User: Here are a target, the outer-membrane lipoprotein LolB from Marinobacterium, and a nanobody designed against it.

Target: MRGLLLLAALLLSACSTLQPPSQAPEGSLRGSLGDDWQFEGKAGIRQGEHANSANVDWEQQGDHFDIRLSGPLGQGGMQIVGDDTGVTMQVSGEPEPYQADTPEAVMQQALGWHLPVSQARYWVQGRPDPNIPYQLLSDTEGFEQSGWRIEIQRMTPINENLVLPGRLEFRYSDLSIRLVIRNWIPAD

Starting design: QVQLQESGGGLVQAGSSLRLACAATGSISEFSAIGWYRQAPGKQRGMVAIIGNNGDIDYADSVKGRFTISRDNAKNTVYLQMNSLKPEDTATYYCHAMRLNFGSGFLSVAAYWGQGTQVTVSS

Computed backbone of the complex, before any changes:
């Protein structure tokens, strides 16, 4: 019986690579918005040599979401609306919406990315999805989850009990998304 | 002006194979996503297979294991290999591409559609 070998393997795995799901990083949040909120902001998107920006308006109500991306004058934008039963994407200038089972699938159609939007609803609040393993960053405030690196670059006081991100950076491979949140709108 | 032209459709027996091709007038490496949608009479247009600029591929559940999408950037062509065809695969197949417009430095999304090619699978 090689119980010492099994213990050593477990200790190495548990200590160095994964954290238990269930907790946001203590230093990144004061309070939480829960599942009902809205924000307005701007995303700077870089991939390779290409850089773009978009206005972002994200409304979340439970599992229901409404995400709007647009240029500065509203041109060439898209809206992604959905819940746990299905997702539609409307692209400016298209007469029919695109449909998918998940926001990830619809984002693949639009951007050709595997973007885990179901986890990103937590990431914009400066915390990992509590049901998925993550690793805290050692060199800055943030975490890694699902192969993404999430850096919290500025926290903004919302009220006496709530501090939320004002700037984040999400990175995966050669893709970088810097999100500047101008306005958080808590639920009633 | 981006134009997408499909070819390779036709009438075949169930169990047969077909290969669709979509030729683009511009570089397909500039699309964020390119692939295939289909529409049967009386049905909504549905995704079949999409390949992203990063190489990620997505298939509709009904075609997984039977259909394979691929791209050839040098020929500006995207292919759909359709094996083990069934009567329910009967539809007009459309090539579709999505482009992020980078000319102004601001995100703008544009969609492009081919004219469609008919695939009919008889039992």
């Amino acid at each position: 019986m090689r119980g010492l070998l099994l213990l050593a393997a477990l200790l190495l795995s548990a200590c160095s690579t994964l954290q238990p799901p269930s907790q946001a990083p203590e230093g990144s949040l004061r309070g939480s918005l829960g599942d009902d909120w809205q924000f307005e902001g701007k995303a700077g998107i870089r991939q390779g040599e290409h850089a773009n920006s978009a206005n972002v308006d994200w409304e979340q109500q439970g599992d229901h979401f409404d995400i709007r991306l647009s240029g500065p004058l509203g041109q060439g934008g898209m809206q992604i609306v959905g819940d746990d039963t299905g997702v539609t994407m409307q692209v400016s200038g298209e007469p029919e919406p695109y449909q998918a089972d998940t926001p990830e699938a619809v984002m693949q159609q639009a951007l050709g990315w595997h973007l885990p939007v179901s986890q990103a609803r937590y990431w914009v609040q400066g915390r990992p999805d509590p049901n998925i393993p993550y690793q805290l960053l050692s060199d800055t405030e943030g975490f890694e989850q699902s192969g993404w690196r999430i850096e919290i670059q500025r926290m903004t006081p919302i009220n006496e009990n709530l501090v939320l991100p004002g700037r984040l950076e999400f990175r995966y491979s050669d893709l970088s998304i810097r999100l500047v949140i101008r306005n958080w709108i808590p639920a009633d | 002006q981006v134009q997408l032209q499909e070819s390779g459709g036709g009438l075949v027996q169930a169990g047969s194979s077909l290969r669709l091709a979509c030729a683009a007038t511009g570089s397909i490496s500039e699309f964020s996503a390119i692939g295939w949608y289909r529409q049967a009479p009386g049905k909504q247009r549905g995704m079949v297979a999409i390949i992203g600029n990063n190489g990620d591929i997505d298939y509709a559940d009904s075609v997984k294991g039977r259909f394979t999408i691929s791209r050839d950037n040098a020929k500006n062509t995207v292919y759909l290999q359709m094996n083990s065809l069934k009567p329910e695969d009967t539809a007009t197949y459309y090539c579709h591409a999505m482009r992020l417009n980078f000319g102004s430095g601001f995100l703008s999304v544009a969609a492009y559609w081919g004219q469609g090619t008919q695939v009919t699978v008889s039992s």

How does the nanobody sit?

Advisor: All the structures and binding outcomes here are computed, not measured. Numbering is sequential along each chain, with no antibody scheme.

The binder's CDR3 runs alongside a target strand. Its Gly105 and Leu107 form backbone hydrogen bonds with target Ser53, and its Val109 forms another with target Gly76. Binder Ser32, Ile50, Met98 and Leu100 meet the target helix spanning Gln108 to Leu111, while binder Tyr37, His96 and Trp113 gather around target Tyr98.

User: How does S32W rank against this baseline?

Advisor: Far below it in predicted binding. Binder Ser32, in CDR1, hydrogen-bonds to the backbone of target Ala110 and rests against Leu111. The mutant cannot be placed reliably. Tryptophan lacks the hydroxyl and may be too bulky beside the helix.

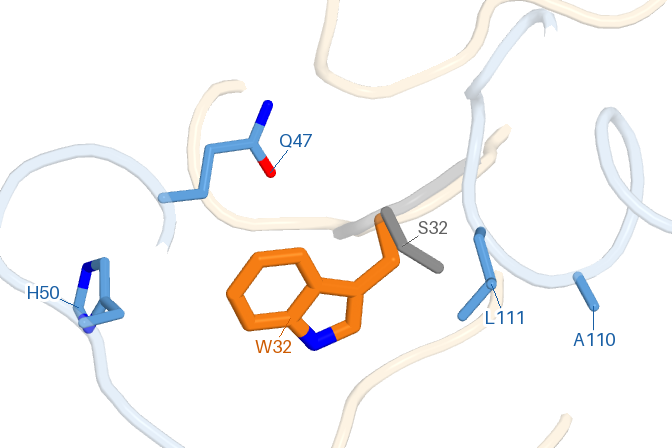
S32W overlaid on the baseline pose near target Ala110 and Leu111, with the old side chain gray, the new one orange and target residues blue. Dashes in these pictures mark polar contacts in a single prediction; the description keeps to bonds found in a majority of the models.

User: Is A33L with F106V bad news for binding?

Advisor: Yes, predicted binding suffers badly. In the baseline, CDR1's Ala33 grazes target Gln108, Gln109 and Gly112, and CDR3's Phe106 lies against target Pro72. No dependable pose emerges for the mutant. Leucine might crowd the helix, but either edit could be responsible.

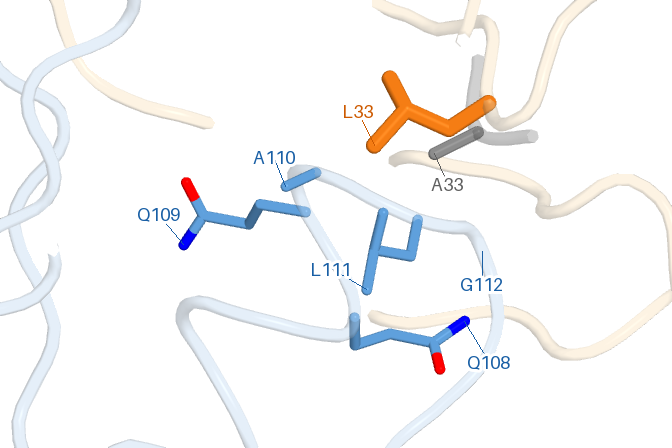
A33L beside target residues Gln108 through Gly112.

User: How does G52R change affinity?

Advisor: It is predicted to lower it sharply. Binder Gly52, in CDR2, just reaches target Gly112 at the helix's end. The mutant's placement is uncertain, plausibly because a long, charged side chain has no room there.

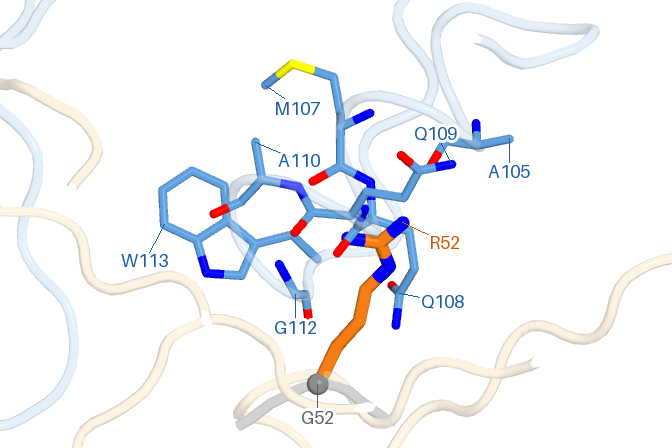
G52R overlaid on the baseline pose near target Gln108, Gly112 and Trp113.

User: How does F106Y with L107F look for binding?

Advisor: Promising: predicted binding improves. Binder Tyr106 keeps the contact with target Pro72 and adds Gln75. Binder Phe107 retains leucine's backbone bond to target Ser53 and contact with Ala54, then reaches Leu69, Ser70 and Met78, although binder Val109 loses its own contact with Met78. The larger ring seems to fill a mostly hydrophobic patch better. Both edits enter the baseline.

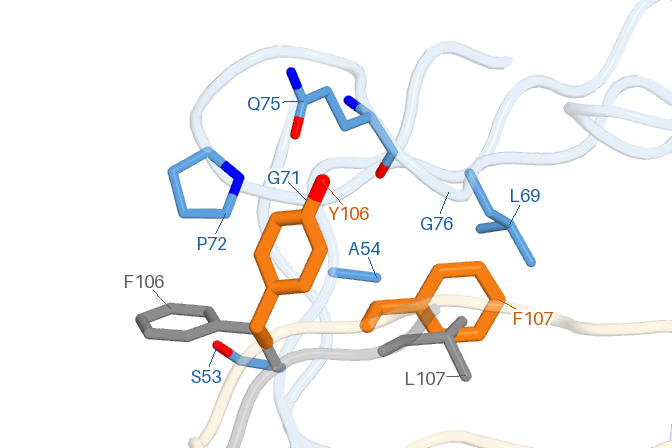
F106Y and L107F with target Ser53, Ala54, Leu69, Pro72 and Gln75.

User: Does Y106A make the association less stable?

Advisor: No, modelled stability is about the same. Binder Ala106 still touches target Pro72 but gives up Gln75. The ring appears dispensable, which suggests that binder Phe107 supplies most of the previous gain. The baseline keeps Tyr106.

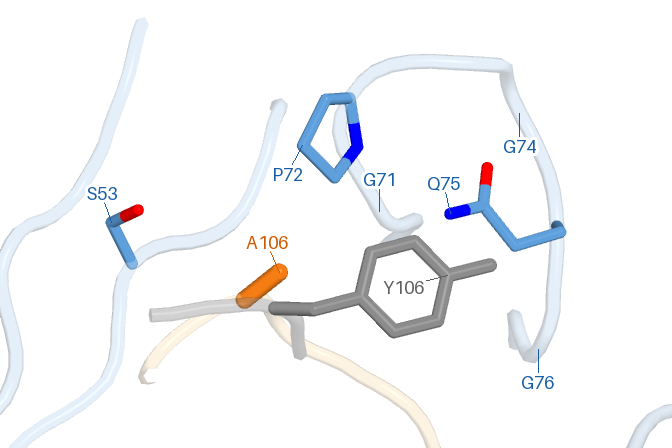
Y106A near target Pro72 and Gln75.

User: Where does S32Y rank?

Advisor: Below the baseline in predicted binding. Binder Tyr32 still meets target Leu111 and adds target Trp113, but serine's hydrogen bond to the Ala110 backbone disappears. Together with the tryptophan mutant, this suggests that a small hydrogen-bond donor suits the spot better than an aromatic ring.

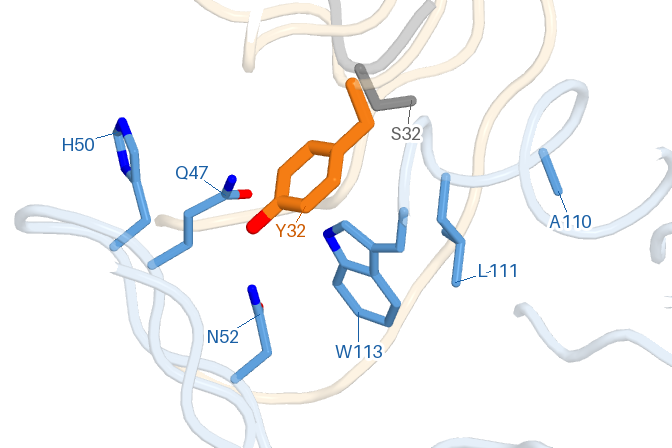
S32Y with target Ala110, Leu111 and Trp113.

User: Is V109E bad news?

Advisor: Yes, modelled binding falls steeply. Binder Val109 bonds to the backbone of target Gly76 and rests its side chain on Val91. With glutamate there is no trustworthy pose, probably because a charge is costly to bury against that nonpolar surface.

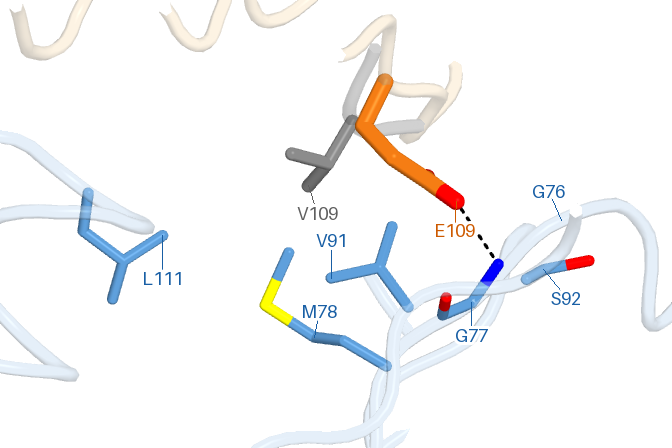
V109E among target Gly76, Met78, Val91 and Leu111.

User: What do D56S and A111R together do to affinity?

Advisor: They are expected to lower it. In CDR2, Asp56 packs against and hydrogen-bonds to target His114, which serine hardly reaches. In CDR3, Ala111 simply touches target Glu94, whereas arginine forms a salt bridge with it and hydrogen-bonds to target Tyr98 and the Ala110 backbone.

However, the pose shifts. Binder Ser32 switches its hydrogen bond from target Ala110 to Leu111, and binder Tyr37 leaves target Tyr98. Attractive new bonds evidently need not improve the whole interface, though neither edit can be blamed alone.

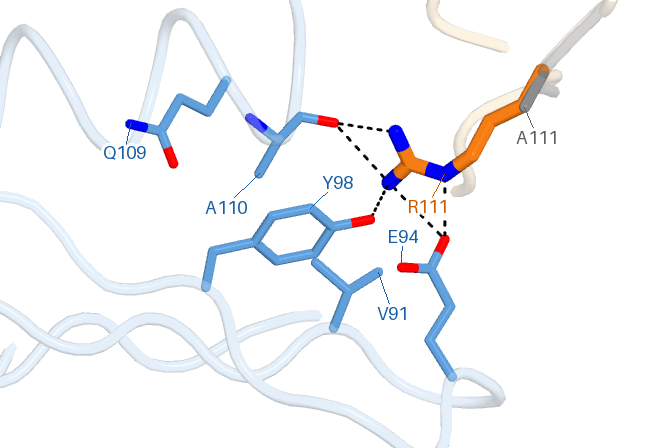
A111R with target Glu94, Tyr98 and Ala110, the earlier binder overlaid on the mutant's pose.

User: How does A33T with F102R look?

Advisor: Unremarkable, with predicted binding about unchanged. Binder Thr33 turns alanine's faint contact with target Gln109 into packing and a hydrogen bond to its backbone. In CDR3, Phe102 lies against target His50 and Asn52, while arginine hydrogen-bonds to His50 but loses the Asn52 packing. The effects may cancel, or both may be small. Neither edit is kept.

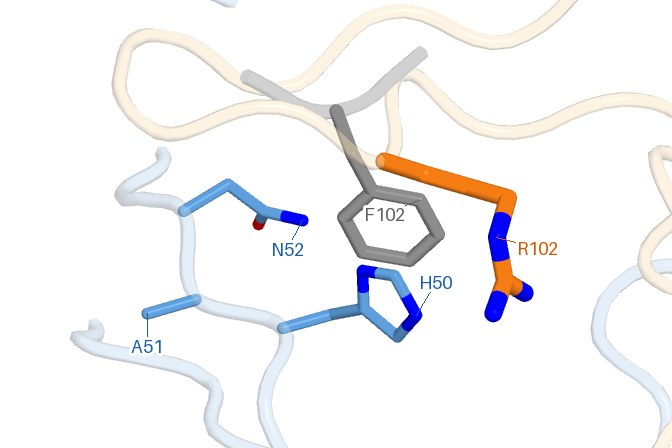
F102R beside target His50, Ala51 and Asn52.

User: Do M98L and V109Q destabilize the association?

Advisor: Yes, it is predicted to be much less stable. In the baseline, binder Met98 contacts target Tyr98 and Ala110, and binder Val109 contacts target Val91. The mutant finds no convincing pose. Polar glutamine may suit valine's site poorly, but branched leucine could also fit worse than flexible methionine.

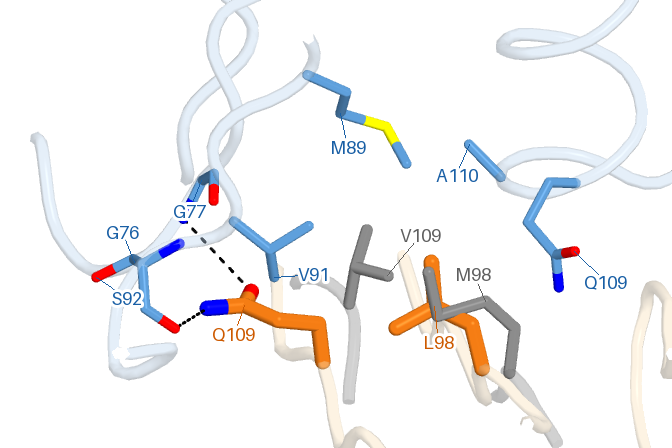
M98L and V109Q with target Gly76, Met89, Val91 and Ala110.

User: How does N101D with V109G rank?

Advisor: Below the baseline in computed binding. Binder residue 101 only brushes target Asn52 in either form. Binder Gly109 loses both the packing against target Val91 and the backbone bond to Gly76, while binder Phe102 gains contact with target Ser53. Losing valine is the likelier cause, since glycine removes nonpolar surface and loosens a backbone, but this mutant does not isolate it.

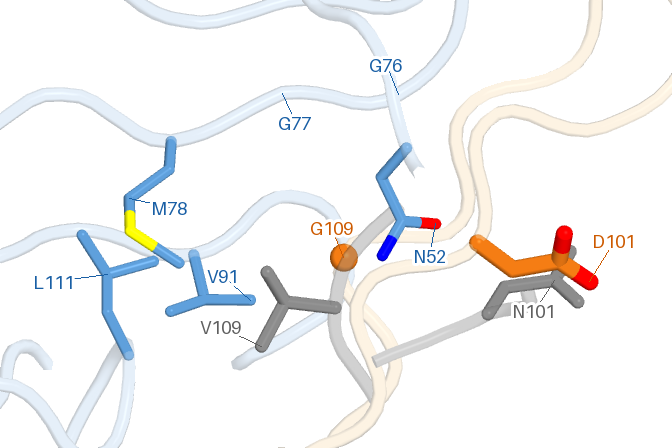
N101D and V109G with target Asn52, Gly76 and Val91.

User: Does G52D with Y106W spell trouble?

Advisor: Yes, predicted binding suffers greatly. In the baseline, binder Gly52 skims target Gln108 and Gly112, and binder Tyr106 meets target Pro72 and Gln75. The mutant has no reliable placement. That echoes G52R and fits a shortage of space at binder position 52, although the tryptophan may contribute.

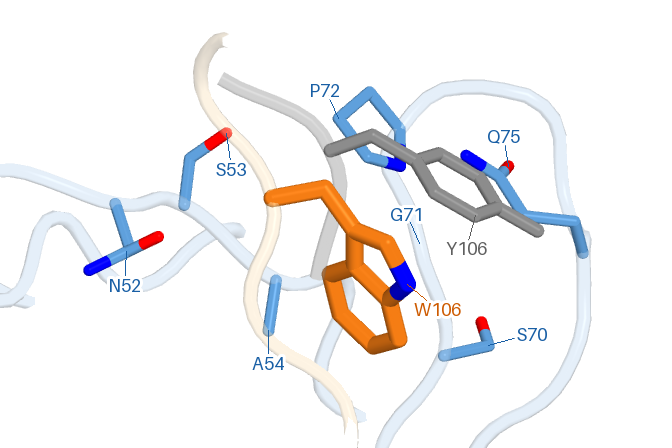
Y106W near target Ser53, Pro72 and Gln75.

User: How do F102Y and S108D change affinity?

Advisor: They raise predicted affinity substantially. Binder Tyr102 keeps target His50 and Asn52 and adds Ala51, while binder Asp108 settles against target Gly76, which serine only grazes. Elsewhere, binder Ala33 gains packing on target Gln109 as binder Met47 loses it, binder Asn54 bonds to target Gln108, and binder Met98 replaces Val109 against target Val91.

Tyrosine's hydroxyl may suit that polar stretch of strand, but the credit belongs to the pair. Both join the baseline.

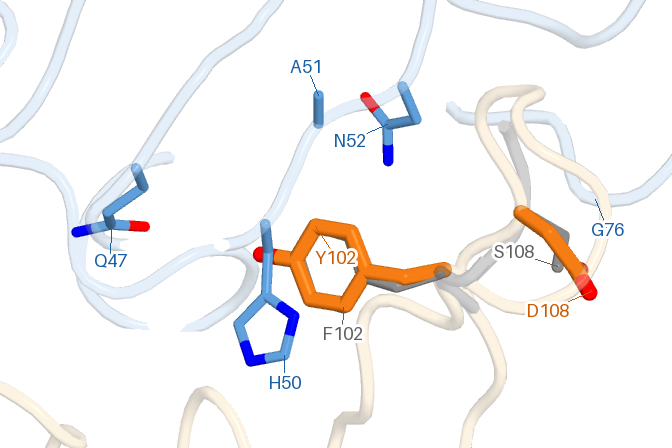
F102Y and S108D with target Gln47, His50, Ala51, Asn52 and Gly76.

User: How does G105P look?

Advisor: Very poor: modelled binding deteriorates sharply. Binder Gly105 shares a backbone hydrogen bond with target Ser53, and proline loses it. Binder Val109 also loses its bond to target Gly76, and binder Tyr102 comes away from target Asn52. Proline's rigid ring and missing backbone NH probably disrupt the pairing.

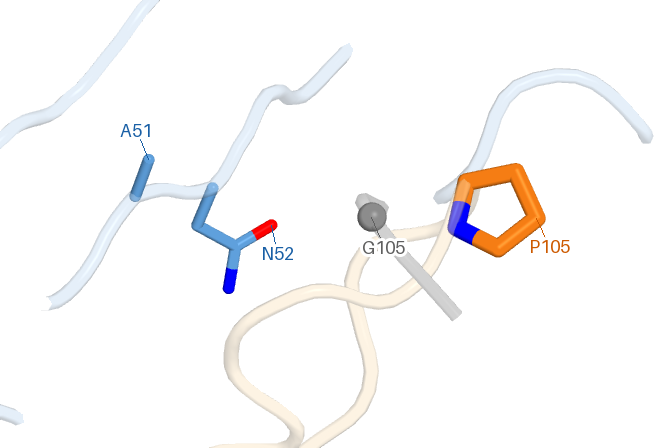
G105P beside target Ala51 and Asn52.

User: Does G105A make the association less stable?

Advisor: Yes, far less stable in the prediction. The bond to target Ser53 goes again, binder Tyr102 loses target Asn52, and binder Phe107 loses target Met78 and Leu111. Regained contacts with target Gln75 and Val91 do not compensate. Alanine has a backbone NH, so the shared problem is more likely a tight space or a backbone shape that favors glycine.

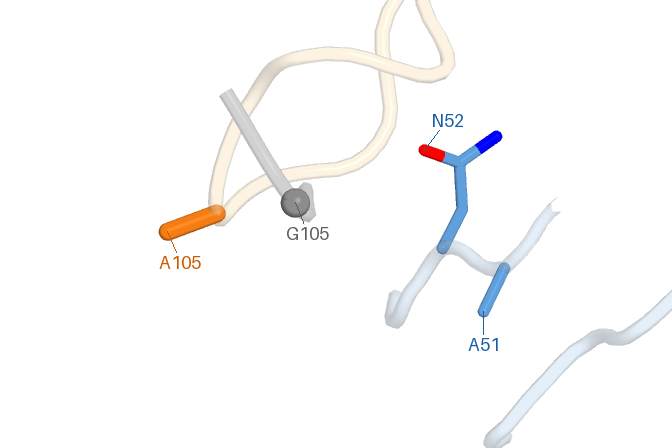
G105A beside target Ala51 and Asn52.

User: Where does A33S rank?

Advisor: Far above the baseline in predicted binding, so it is kept. Binder Ser33 preserves alanine's packing against target Gln109 and adds a hydrogen bond to its backbone. Binder Asn53 now bonds to target Gln108, and binder Met98 reaches target Met89 and Gln109, although binder Asn54 loses its bond to target Gly112.

A small hydroxyl seems well suited to the helix's end. Threonine makes the same bond with no net gain, perhaps because of its extra methyl or the accompanying F102R, so the bond alone may not explain this result.

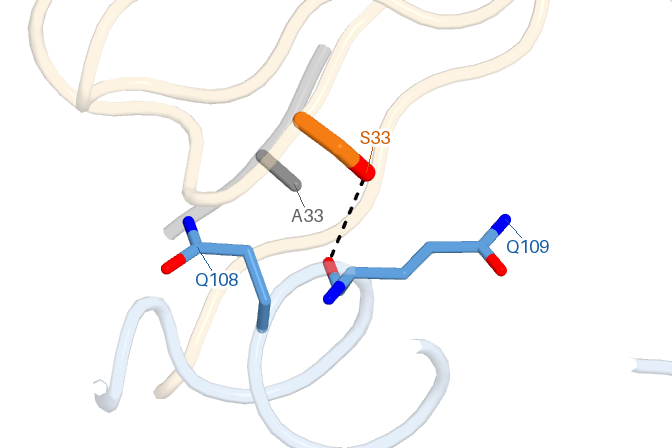
A33S with target Gln108 and Gln109.

User: Is D108T with V109D bad news?

Advisor: Yes, predicted binding drops severely. In this baseline, binder Asp108 only skims target Gly76, while binder Val109 bonds to that residue's backbone and nestles among target Met78, Ala110 and Leu111. The mutant cannot be placed with confidence. As with V109E, a buried charge is the likely problem, though D108T may contribute.

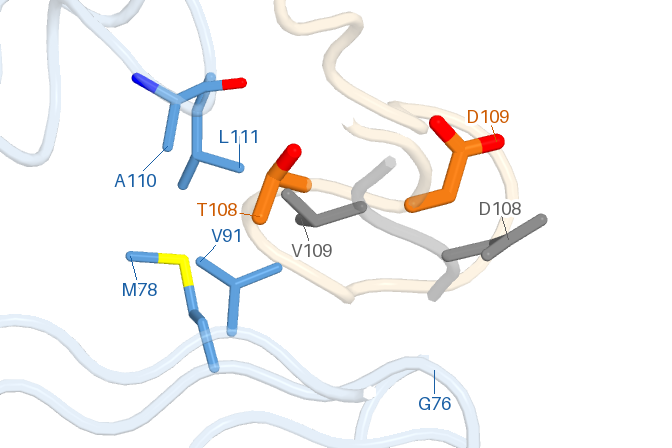
D108T and V109D overlaid on the baseline pose near target Gly76, Met78, Ala110 and Leu111.

User: Which design comes out best overall?

Advisor: The one carrying A33S, F102Y, F106Y, L107F and S108D. Its predicted binding is far better than the starting design's, and its interface is modelled with confidence.

Final design: QVQLQESGGGLVQAGSSLRLACAATGSISEFSSIGWYRQAPGKQRGMVAIIGNNGDIDYADSVKGRFTISRDNAKNTVYLQMNSLKPEDTATYYCHAMRLNYGSGYFDVAAYWGQGTQVTVSS

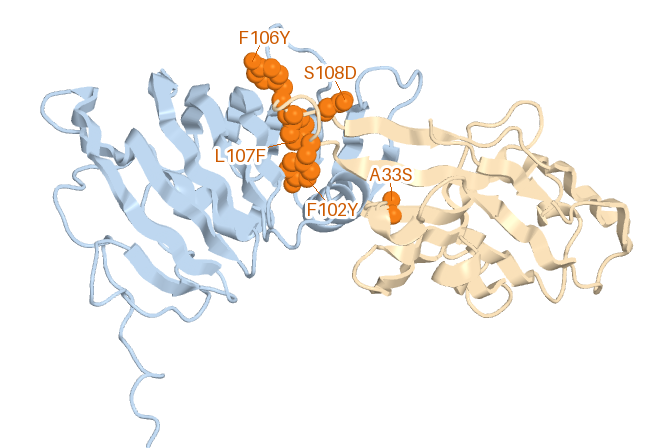
The whole final complex, with the target pale blue, the binder pale orange and side chains that differ from the start as orange spheres.

User: What does this target want from a binder?

Advisor: The predictions favor a CDR3 that pairs its backbone with target Ser53 and Gly76, with glycine at binder position 105. They favor hydrophobic side chains alongside: binder Phe107 against target Leu69 and Met78, and binder Val109 against target Met78 and Leu111. Binder Tyr102 and Asp108 help as a pair, while position 106 tolerates alanine.

At the target helix, they favor serines at binder positions 32 and 33, bonding to the backbone of target Ala110 and Gln109. Binder Tyr37, His96, Met98 and Trp113 surround target Tyr98, though none is tested alone.

On the binder, the predictions argue against aromatic rings at 32, against replacing Gly52 or Gly105, and against negative charge at 109. Paired edits also cast doubt on glutamine or glycine at 109 and leucine at 33.